# Fitting a minibinder to mycothiol acetyltransferase

The binder covers a surface of mycothiol acetyltransferase where the target's N-terminal strand runs beside a helix, mixing charged side chains with hydrophobic ones. The binder itself is an 84-residue miniprotein built largely of strands. All structures and effects described here are computed, with each outcome resting on how a predictive model rates the interface and none on a measurement.

Target sequence: MIEIRRAKEQDMEGINNLLMQVCLVHHKGRPDLFKYGAKKYTDDQLRAIIHDSQRPIFTAVDENETVLGYAFCIFQQHIDDNILTDIKTLYIDDLCVDENLRGQHIGRRLYEAVLSFAREQHCYNVTLNVWSLNEPAMRFYQSCGLTPQKVGMETIL

Starting binder: GRLRVRVENESGDVDEVELEVDEDDDDEDRPKDVKRYEDSDGDDVTVKVYLKRDLDDPDEYYFLIVIRKSGSDDIDFRVIDYER

Predicted structure:
């Protein structure tokens, strides 16, 4: 049985293990952009995020409270901007499932939890970015009903 | 069927909430059960359960449990695989 819930401090080791998996994948794809073996957050930084209501983290856990996946989210809103409306957005900064579990089932449940949370929080939309080399992630999010919003372009000098 | 949900308050006290779901009622927008109680910290807690369909496979379902406490803008969520 798999449960999706808000992250707790007890989850930090499992979250860090998955963050290391993601960091290694990023380094393999773009070693010019991502350092080898780097830790994305210090323990103090991760603890602060876990307690920040503006940066909710969801974890997928098994019956033993083992972390199987996560989603890092950030609320975004532009109050009194000169050109942007004040819609509320939930941005998925990072969504990851343990590579050994192979299924999109856990990833889909994580996304569905985030989507439901965004609706309950009266968000206008849910957004995320996908690295262009990550075709499996692109296919996954398209199957979840997301469509491209904008494209980041690059030329290396 | 029945679901049991554990809700921990700031003092560390845990309330176990039992929710009953009519699995034949597939209206995704209507909570299947709602429980309300006052916890040991004096907060009013509302727990709702929804039966939701998978976004990709309409024959698959899951439970969405929404937990809200009085005086808080934050909410807690549980997503639990549906068992027949």
């Amino acid at each position: 049985m798999i449960e999706i819930r808000r992250a707790k401090e007890q989850d930090m080791e499992g979250i860090n293990n998955l963050l290391m998996q993601v960091c290694l994948v990023h380094h393999k794809g773009r070693p010019d952009l991502f350092k080898y073996g780097a830790k994305k957050y210090t323990d103090d930084q991760l603890r602060a995020i876990i307690h920040d209501s503006q940066r909710p983290i969801f974890t997928a856990v098994d019956e033993n409270e083992t972390v199987l996946g996560y989603a890092f989210c950030i609320f975004q809103q532009h109050i009194d901007d000169n050109i942007l409306t004040d819609i509320k957005t939930l941005y998925i900064d990072d969504l990851c499932v343990d590579e050994n579990l192979r299924g999109q089932h856990i990833g889909r449940r994580l996304y569905e939890a985030v989507l439901s949370f965004a609706r309950e929080q009266h968000c206008y939309n849910v957004t995320l970015n996908v690295w262009s080399l990550n075709e499996p992630a692109m296919r996954f999010y398209q199957s979840c009903g997301l469509t491209p919003q904008k494209v980041g372009m690059e030329t290396i000098l | 069927g029945r679901l049991r949900v554990r809700v921990e308050n700031e003092s560390g006290d845990v309330d176990e909430v039992e929710l009953e779901v009519d699995e034949d009622d597939d209206d995704e927008d209507r909570p299947k059960d709602v429980k309300r109680y006052e916890d040991s910290d004096g907060d009013d807690v509302t727990v709702k359960v929804y039966l939701k369909r998978d976004l990709d496979d309409p024959d698959e379902y899951y439970f969405l449990i929404v937990i809200r406490k009085s005086g808080s803008d934050d909410i807690d969520f549980r997503v639990i695989d549906y068992e027949r």

Every swap is made in the binder. Each mutant is built on and compared with the current lead, which at first is the starting design.

## The binder's strands

What does Ile75Phe do? It is predicted to diminish binding. The binder's Ile75, on its sixth strand, rests against target Phe117, Glu120 and Gln121, while its backbone hydrogen-bonds to target Arg6. The mutant cannot be placed reliably on the target, so its contacts are unknown. Phenylalanine is also hydrophobic, but its broad ring may fit this spot less well than a compact, branched side chain.

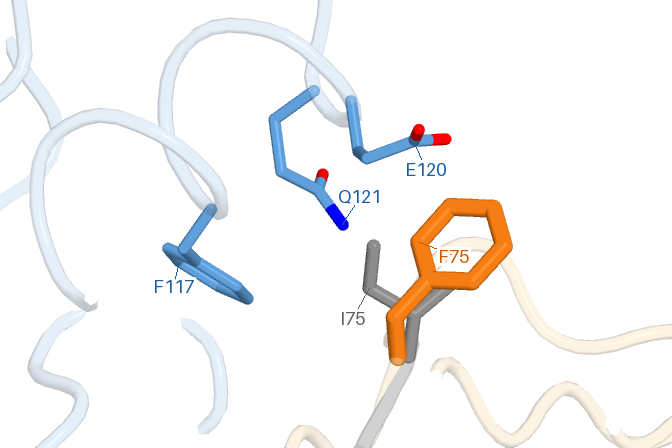
Ile75Phe beside target Phe117, Glu120 and Gln121, with the old side chain gray, the new one orange and target residues blue. Here and below, any dashes link polar atoms that lie close in one sampled model; a bond that most other predictions lack is treated as absent in the text.

How does Asp54Glu + Arg78Tyr + Val79Ala compare? The combination is predicted to diminish binding and leaves the pose uncertain. In the lead, binder Asp54 forms a salt bridge with target Arg109, and binder Arg78 with target Glu3. Binder Val79 pairs its backbone with target Ile4 and touches target Ala113. Removing a positive charge and trimming a hydrophobic side chain could both cost something, but their effects cannot be separated.

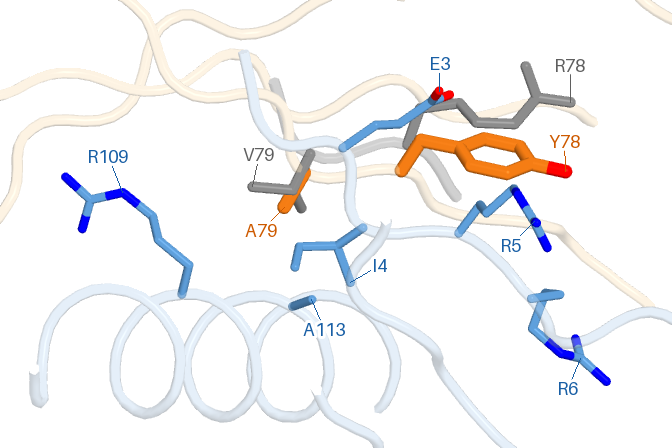
Val79Ala and Arg78Tyr laid onto the earlier pose, near target Glu3, Ile4, Arg5 and Ala113.

What follows from Asp54Gln + Arg68Asp? This pair, too, is predicted to diminish binding, with no dependable pose. Glutamine lacks the charge that binder Asp54, on the fourth strand, offers target Arg109. Binder Arg68, on the fifth, only grazes target Glu120, but an aspartate there could repel it. Either swap might be responsible.

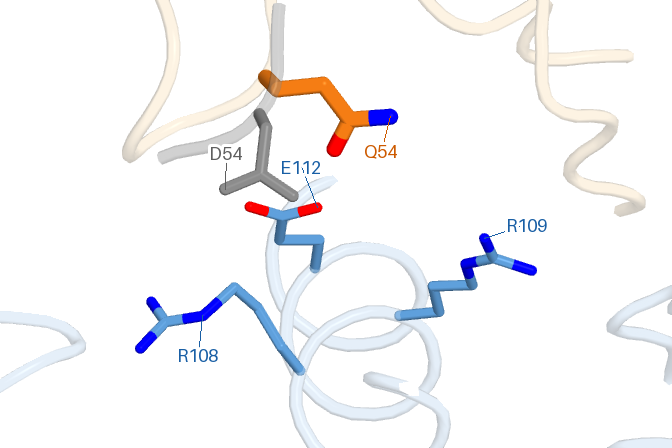
Asp54Gln with target Arg108, Arg109 and Glu112.

## The loops and strand ends

Does Leu55Arg + Ile80Val make a difference? Predicted binding is about the same, and the lead is kept. In its loop, binder Leu55 lies against target Tyr111, Glu112 and Leu115, with a backbone hydrogen bond to Glu112. Arginine gives these up and sits near the like-charged target Arg119. Meanwhile, binder Val80 keeps the contact with target Met1, and binder Tyr62 gains a hydrogen bond to target Glu112. Gains and losses may cancel.

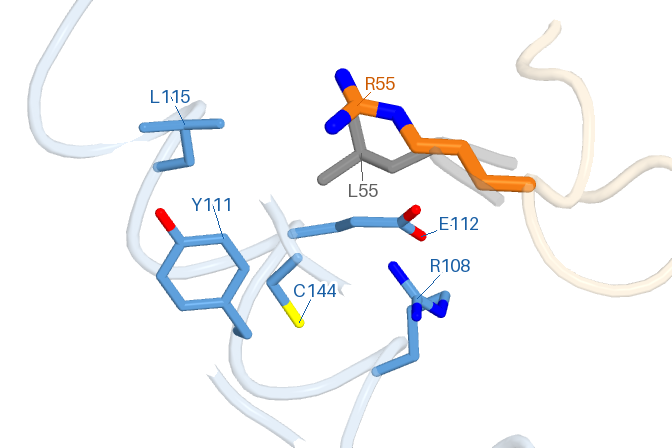
Leu55Arg among target Arg108, Tyr111, Glu112 and Leu115.

And Ile80Lys alone? Lysine is predicted to diminish binding, and the binder's position becomes unclear. Its Ile80 had leaned on target Met1. Since valine was tolerated in the previous mutant, this site probably prefers a branched hydrophobic residue to a long, charged one.

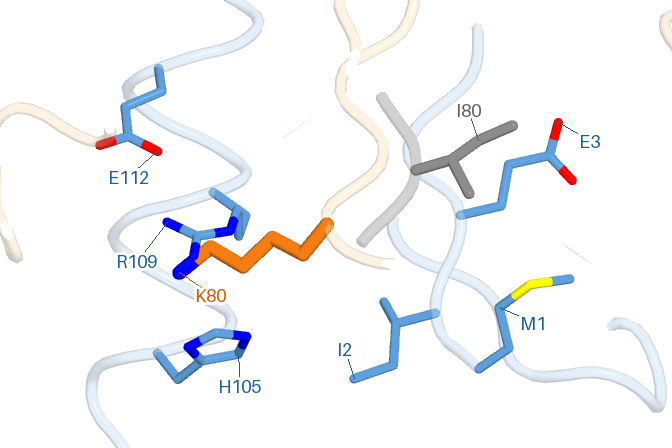
Ile80Lys laid onto the earlier pose, near target Met1, Ile2 and Glu3.

What happens with Glu60Pro? The swap is predicted to diminish binding. Binder Glu60, on the fifth strand, makes a salt bridge with target Arg109. Proline removes the charge and also lacks the backbone NH that strands use for pairing, so either loss could explain why no convincing complex emerges.

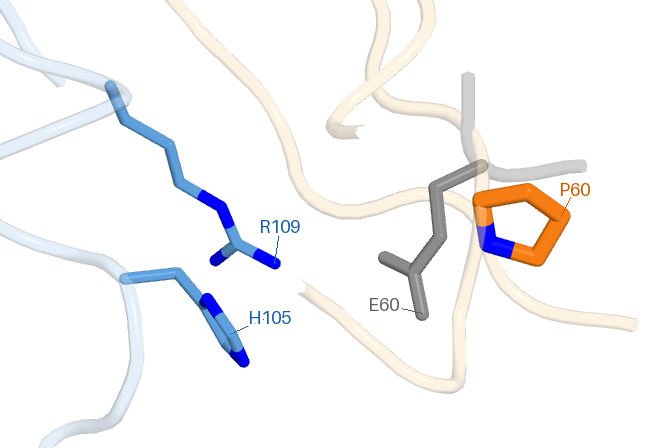
Glu60Pro near target His105 and Arg109.

Where does Asp54Gln + Leu64Thr + Asp76Ser land? It is predicted to diminish binding, again without a trustworthy pose. Binder Asp54 loses its charge beside target Arg109, binder Leu64 against target Ser116 becomes smaller and more polar, and binder Asp76 had only brushed target Arg6. Every mutant altering position 54 has fallen behind, but each carried other swaps, so the case for aspartate is only suggestive.

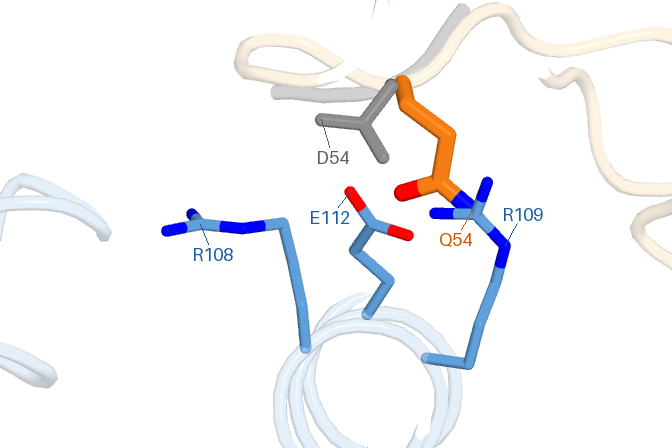
Asp54Gln laid onto the earlier pose, with target Arg108, Arg109 and Glu112.

Does Glu83Asp matter? Predicted binding is essentially unchanged, so the lead stays. This position in the binder's tail has no lasting contact with the target in either form, and shortening the side chain preserves its charge.

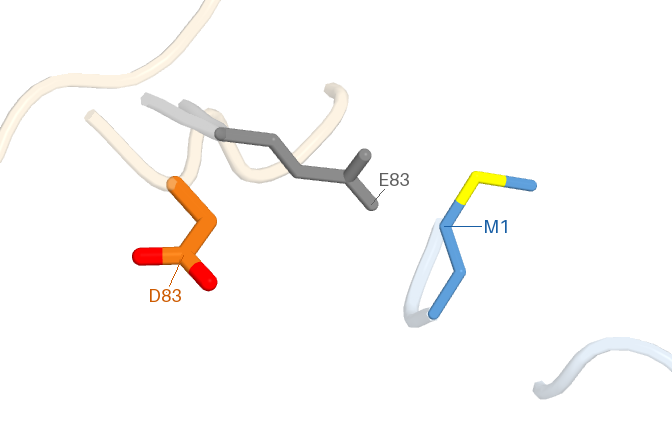
Glu83Asp shown with target Met1.

## Around target Phe117 and Glu120

What is the effect of Ile75Asp + Phe77Tyr + Val79Phe? Together they are predicted to diminish binding, and the pose is unresolved. These three binder positions form a hydrophobic row on the sixth strand, with Phe77 against target Ser116, Phe117 and Glu120. The mutant puts an acid near target Glu120, adds a hydroxyl to the middle ring and brings extra bulk toward target Ile4. Any of these could disturb the fit.

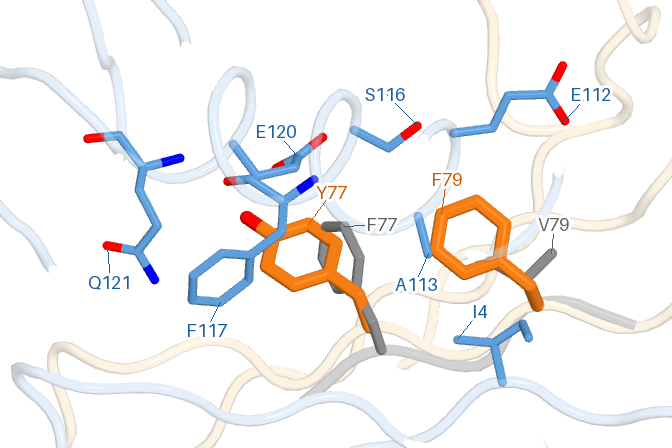
Phe77Tyr and Val79Phe laid onto the earlier pose, near target Ile4, Ala113, Ser116 and Phe117.

How does Tyr50Asn + Asp74Tyr fare? The mutant is predicted to diminish binding and has no settled placement. Binder Tyr50 hardly reaches target Glu120, whereas binder Asp74, in a loop, forms a salt bridge with target Arg6. Losing that bridge is a plausible cause, though removing a ring from the fourth strand might also unsettle the binder's fold.

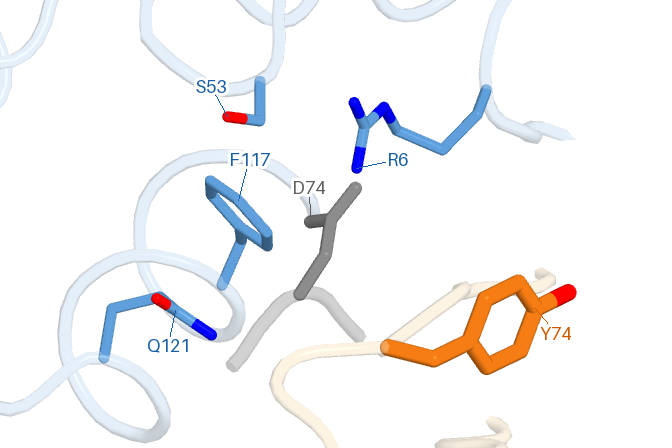
Asp74Tyr near target Arg6, Phe117 and Gln121.

What about Arg68Asn + Ile75Ser? These swaps are predicted to diminish binding, leaving the arrangement in doubt. Binder Arg68 has only a marginal contact with target Glu120, while serine is too small to cover target Phe117 as binder Ile75 does. With the phenylalanine and aspartate mutants, this suggests that position 75 needs both hydrophobicity and a particular shape.

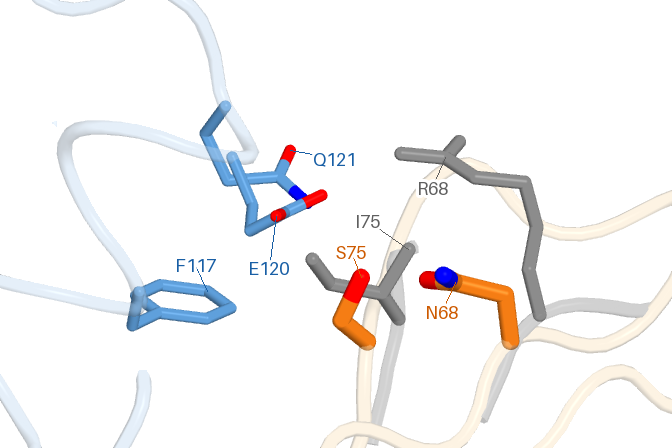
Ile75Ser and Arg68Asn with target Phe117, Glu120 and Gln121.

## The face of the target helix

What does Leu55Gln do? It is predicted to boost binding, and this mutant becomes the current lead. Binder Gln55 trades leucine's contacts with target Tyr111, Glu112 and Leu115 for a hydrogen bond to target Arg108. Binder Tyr62 stops resting on target Glu112, and binder Asp54 no longer sits close to that like charge. A neutral amide probably suits this arginine-rich area because it can accept a hydrogen bond without adding positive charge, as Arg55 did.

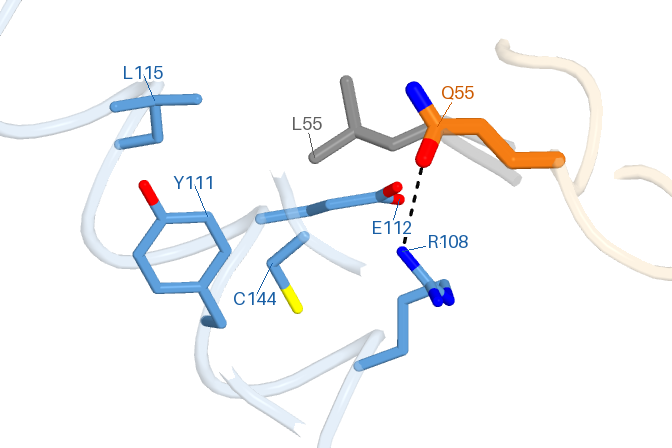
Leu55Gln among target Arg108, Tyr111, Glu112 and Leu115.

How does Lys48Arg + Leu64Phe + Arg78Leu turn out? The trio is predicted to boost binding and takes over as lead. Binder Arg48 forms a salt bridge with target Glu120, where lysine had no steady partner. Binder Phe64 spreads across target Glu112, Ala113 and Ser116, whereas leucine reached only Ser116. Binder Leu78 lies against target Glu3, which Arg78 was by now only skimming.

The pose also shifts, so that binder Val79 pairs with target Ile2 instead of Ile4. Binder Asp56 gains a hydrogen bond to target His105, binder Val66 loses contact with target Glu120, and binder Asp76 ends up near the like-charged target Glu3. No single swap can take the credit.

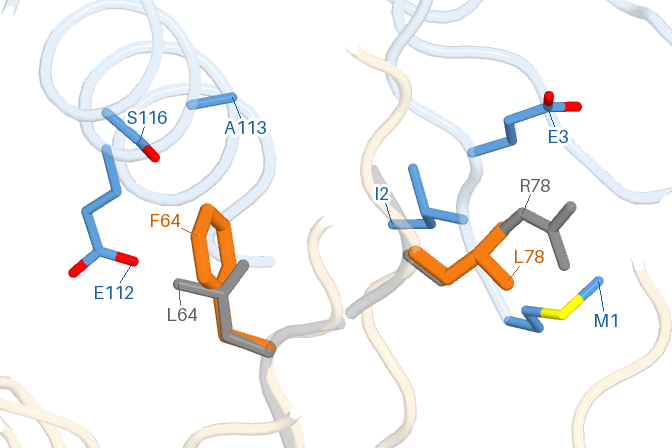
Leu64Phe and Arg78Leu near target Glu3, Glu112, Ala113 and Ser116, with the old binder laid onto the new pose.

What comes of Asp56Tyr? It is predicted to diminish binding sharply. In the lead's loop, Asp56 hydrogen-bonds to target His105 and forms a salt bridge with target Arg108. Tyrosine still touches His105 and finds a hydrogen bond to target Ser143, but both original polar links disappear, as does binder Phe64's contact with target Glu112. A small acid appears much better matched to this site.

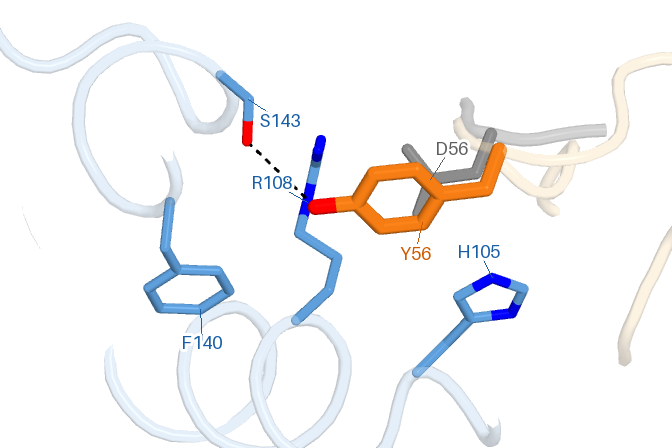
Asp56Tyr with target His105, Arg108 and Ser143.

## Along the target's N-terminal strand

How does Asp76Leu + Val79Ile perform? This pair is predicted to diminish binding by a wide margin. Binder Leu76 replaces a like-charge encounter with simple contact against target Glu3. Binder Ile79 keeps the backbone pairing with target Ile2 and the contact with target Arg109, and also reaches target Ile4. Elsewhere, binder Asp81 gains a salt bridge to target Arg109, while binder Tyr62 loses its hydrogen bond to target Glu112. These mostly benign-looking changes do not explain so large a drop.

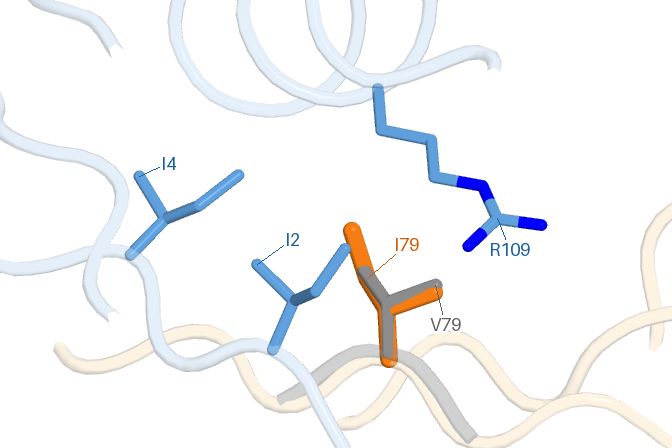
Val79Ile with target Ile2, Ile4 and Arg109.

And Arg68Lys + Asp76Arg? The mutant is predicted to boost binding and becomes the current lead. Binder Arg76 forms a salt bridge with target Glu3 and lies along target Arg5. Binder Lys68 scarcely meets target Glu120, giving up the salt bridge Arg68 had in the shifted pose. Binder Asp73 takes over from Asp74 in pairing with target Arg6, and binder Ile75 gains contact with target Phe58. Turning repulsion into attraction at position 76 is the likeliest benefit, although that swap is not tested alone.

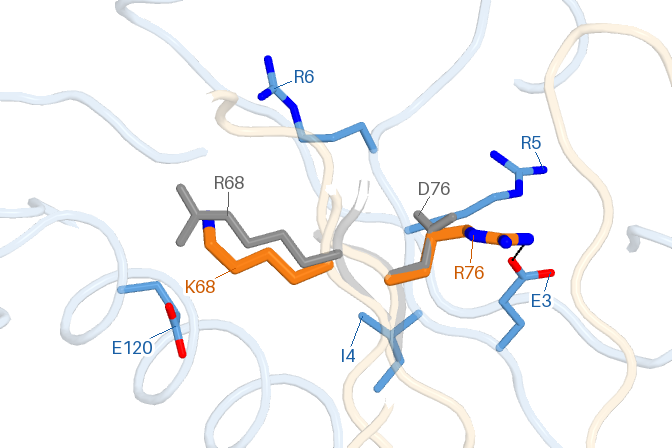
Asp76Arg and Arg68Lys with target Glu3, Arg5, Arg6 and Glu120.

What does Glu38Thr + Val79Ile change? Predicted binding stays about level, and neither swap is kept. Binder position 38, on the third strand, has no regular target contact either way. Binder Ile79, like valine, pairs with target Ile2 and touches target Arg109. This tolerance points toward Asp76Leu as the cause of the earlier drop, though the backgrounds differ.

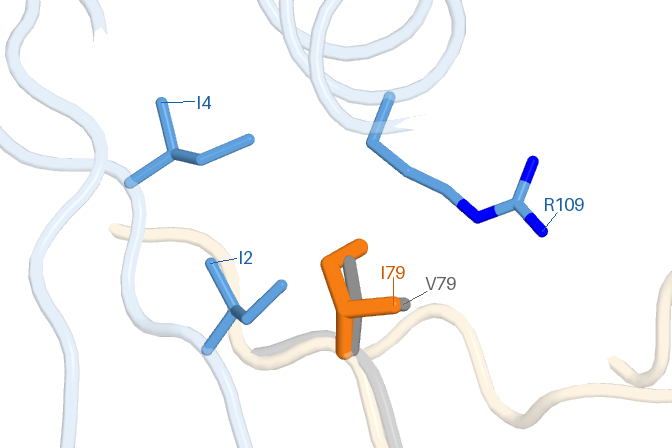
Val79Ile beside target Ile2, Ile4 and Arg109.

## The interface as a whole

The best design carries Lys48Arg + Leu55Gln + Leu64Phe + Arg68Lys + Asp76Arg + Arg78Leu. It is predicted to bind far better than the start, with a confidently modelled interface.

Final binder: GRLRVRVENESGDVDEVELEVDEDDDDEDRPKDVKRYEDSDGDDVTVRVYLKRDQDDPDEYYFFIVIKKSGSDDIRFLVIDYER

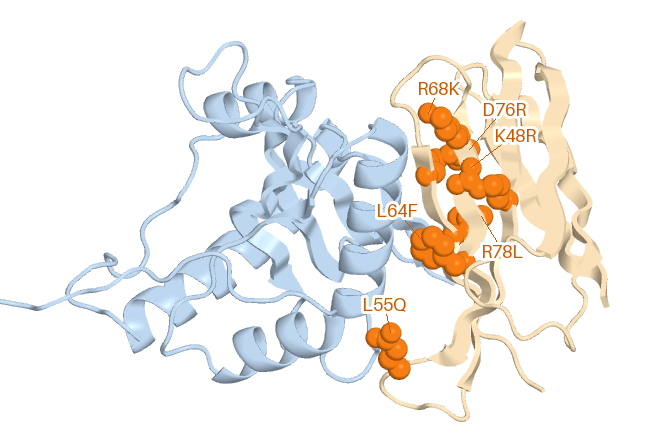
The final complex, with the target pale blue, the binder pale orange and side chains that differ from the start as orange spheres.

The predictions favor a binder strand that pairs with the target's backbone, Phe77 with target Ile4 and Val79 with target Ile2. Hydrophobic side chains support it: binder Ile75 against target Phe58 and Phe117, Phe77 and Phe64 over the helix around target Ala113 and Ser116, and isoleucine or valine at position 80 against target Met1.

Around this core, they favor complementary polar groups. Binder Asp54, Gln55, Asp56 and Asp57 serve the target's His105, Arg108 and Arg109, and binder Asp73 meets target Arg6. Binder Arg48 and Arg76 answer target Glu120 and Glu3, while binder Tyr62 hydrogen-bonds to target Glu112.

The clearest swaps to avoid, each tested alone, are tyrosine at binder position 56 and, on the starting design, phenylalanine at 75, proline at 60 and lysine at 80. More tentatively, the predictions favor keeping position 54 as aspartate and avoiding small polar residues at 75 or leucine at 76.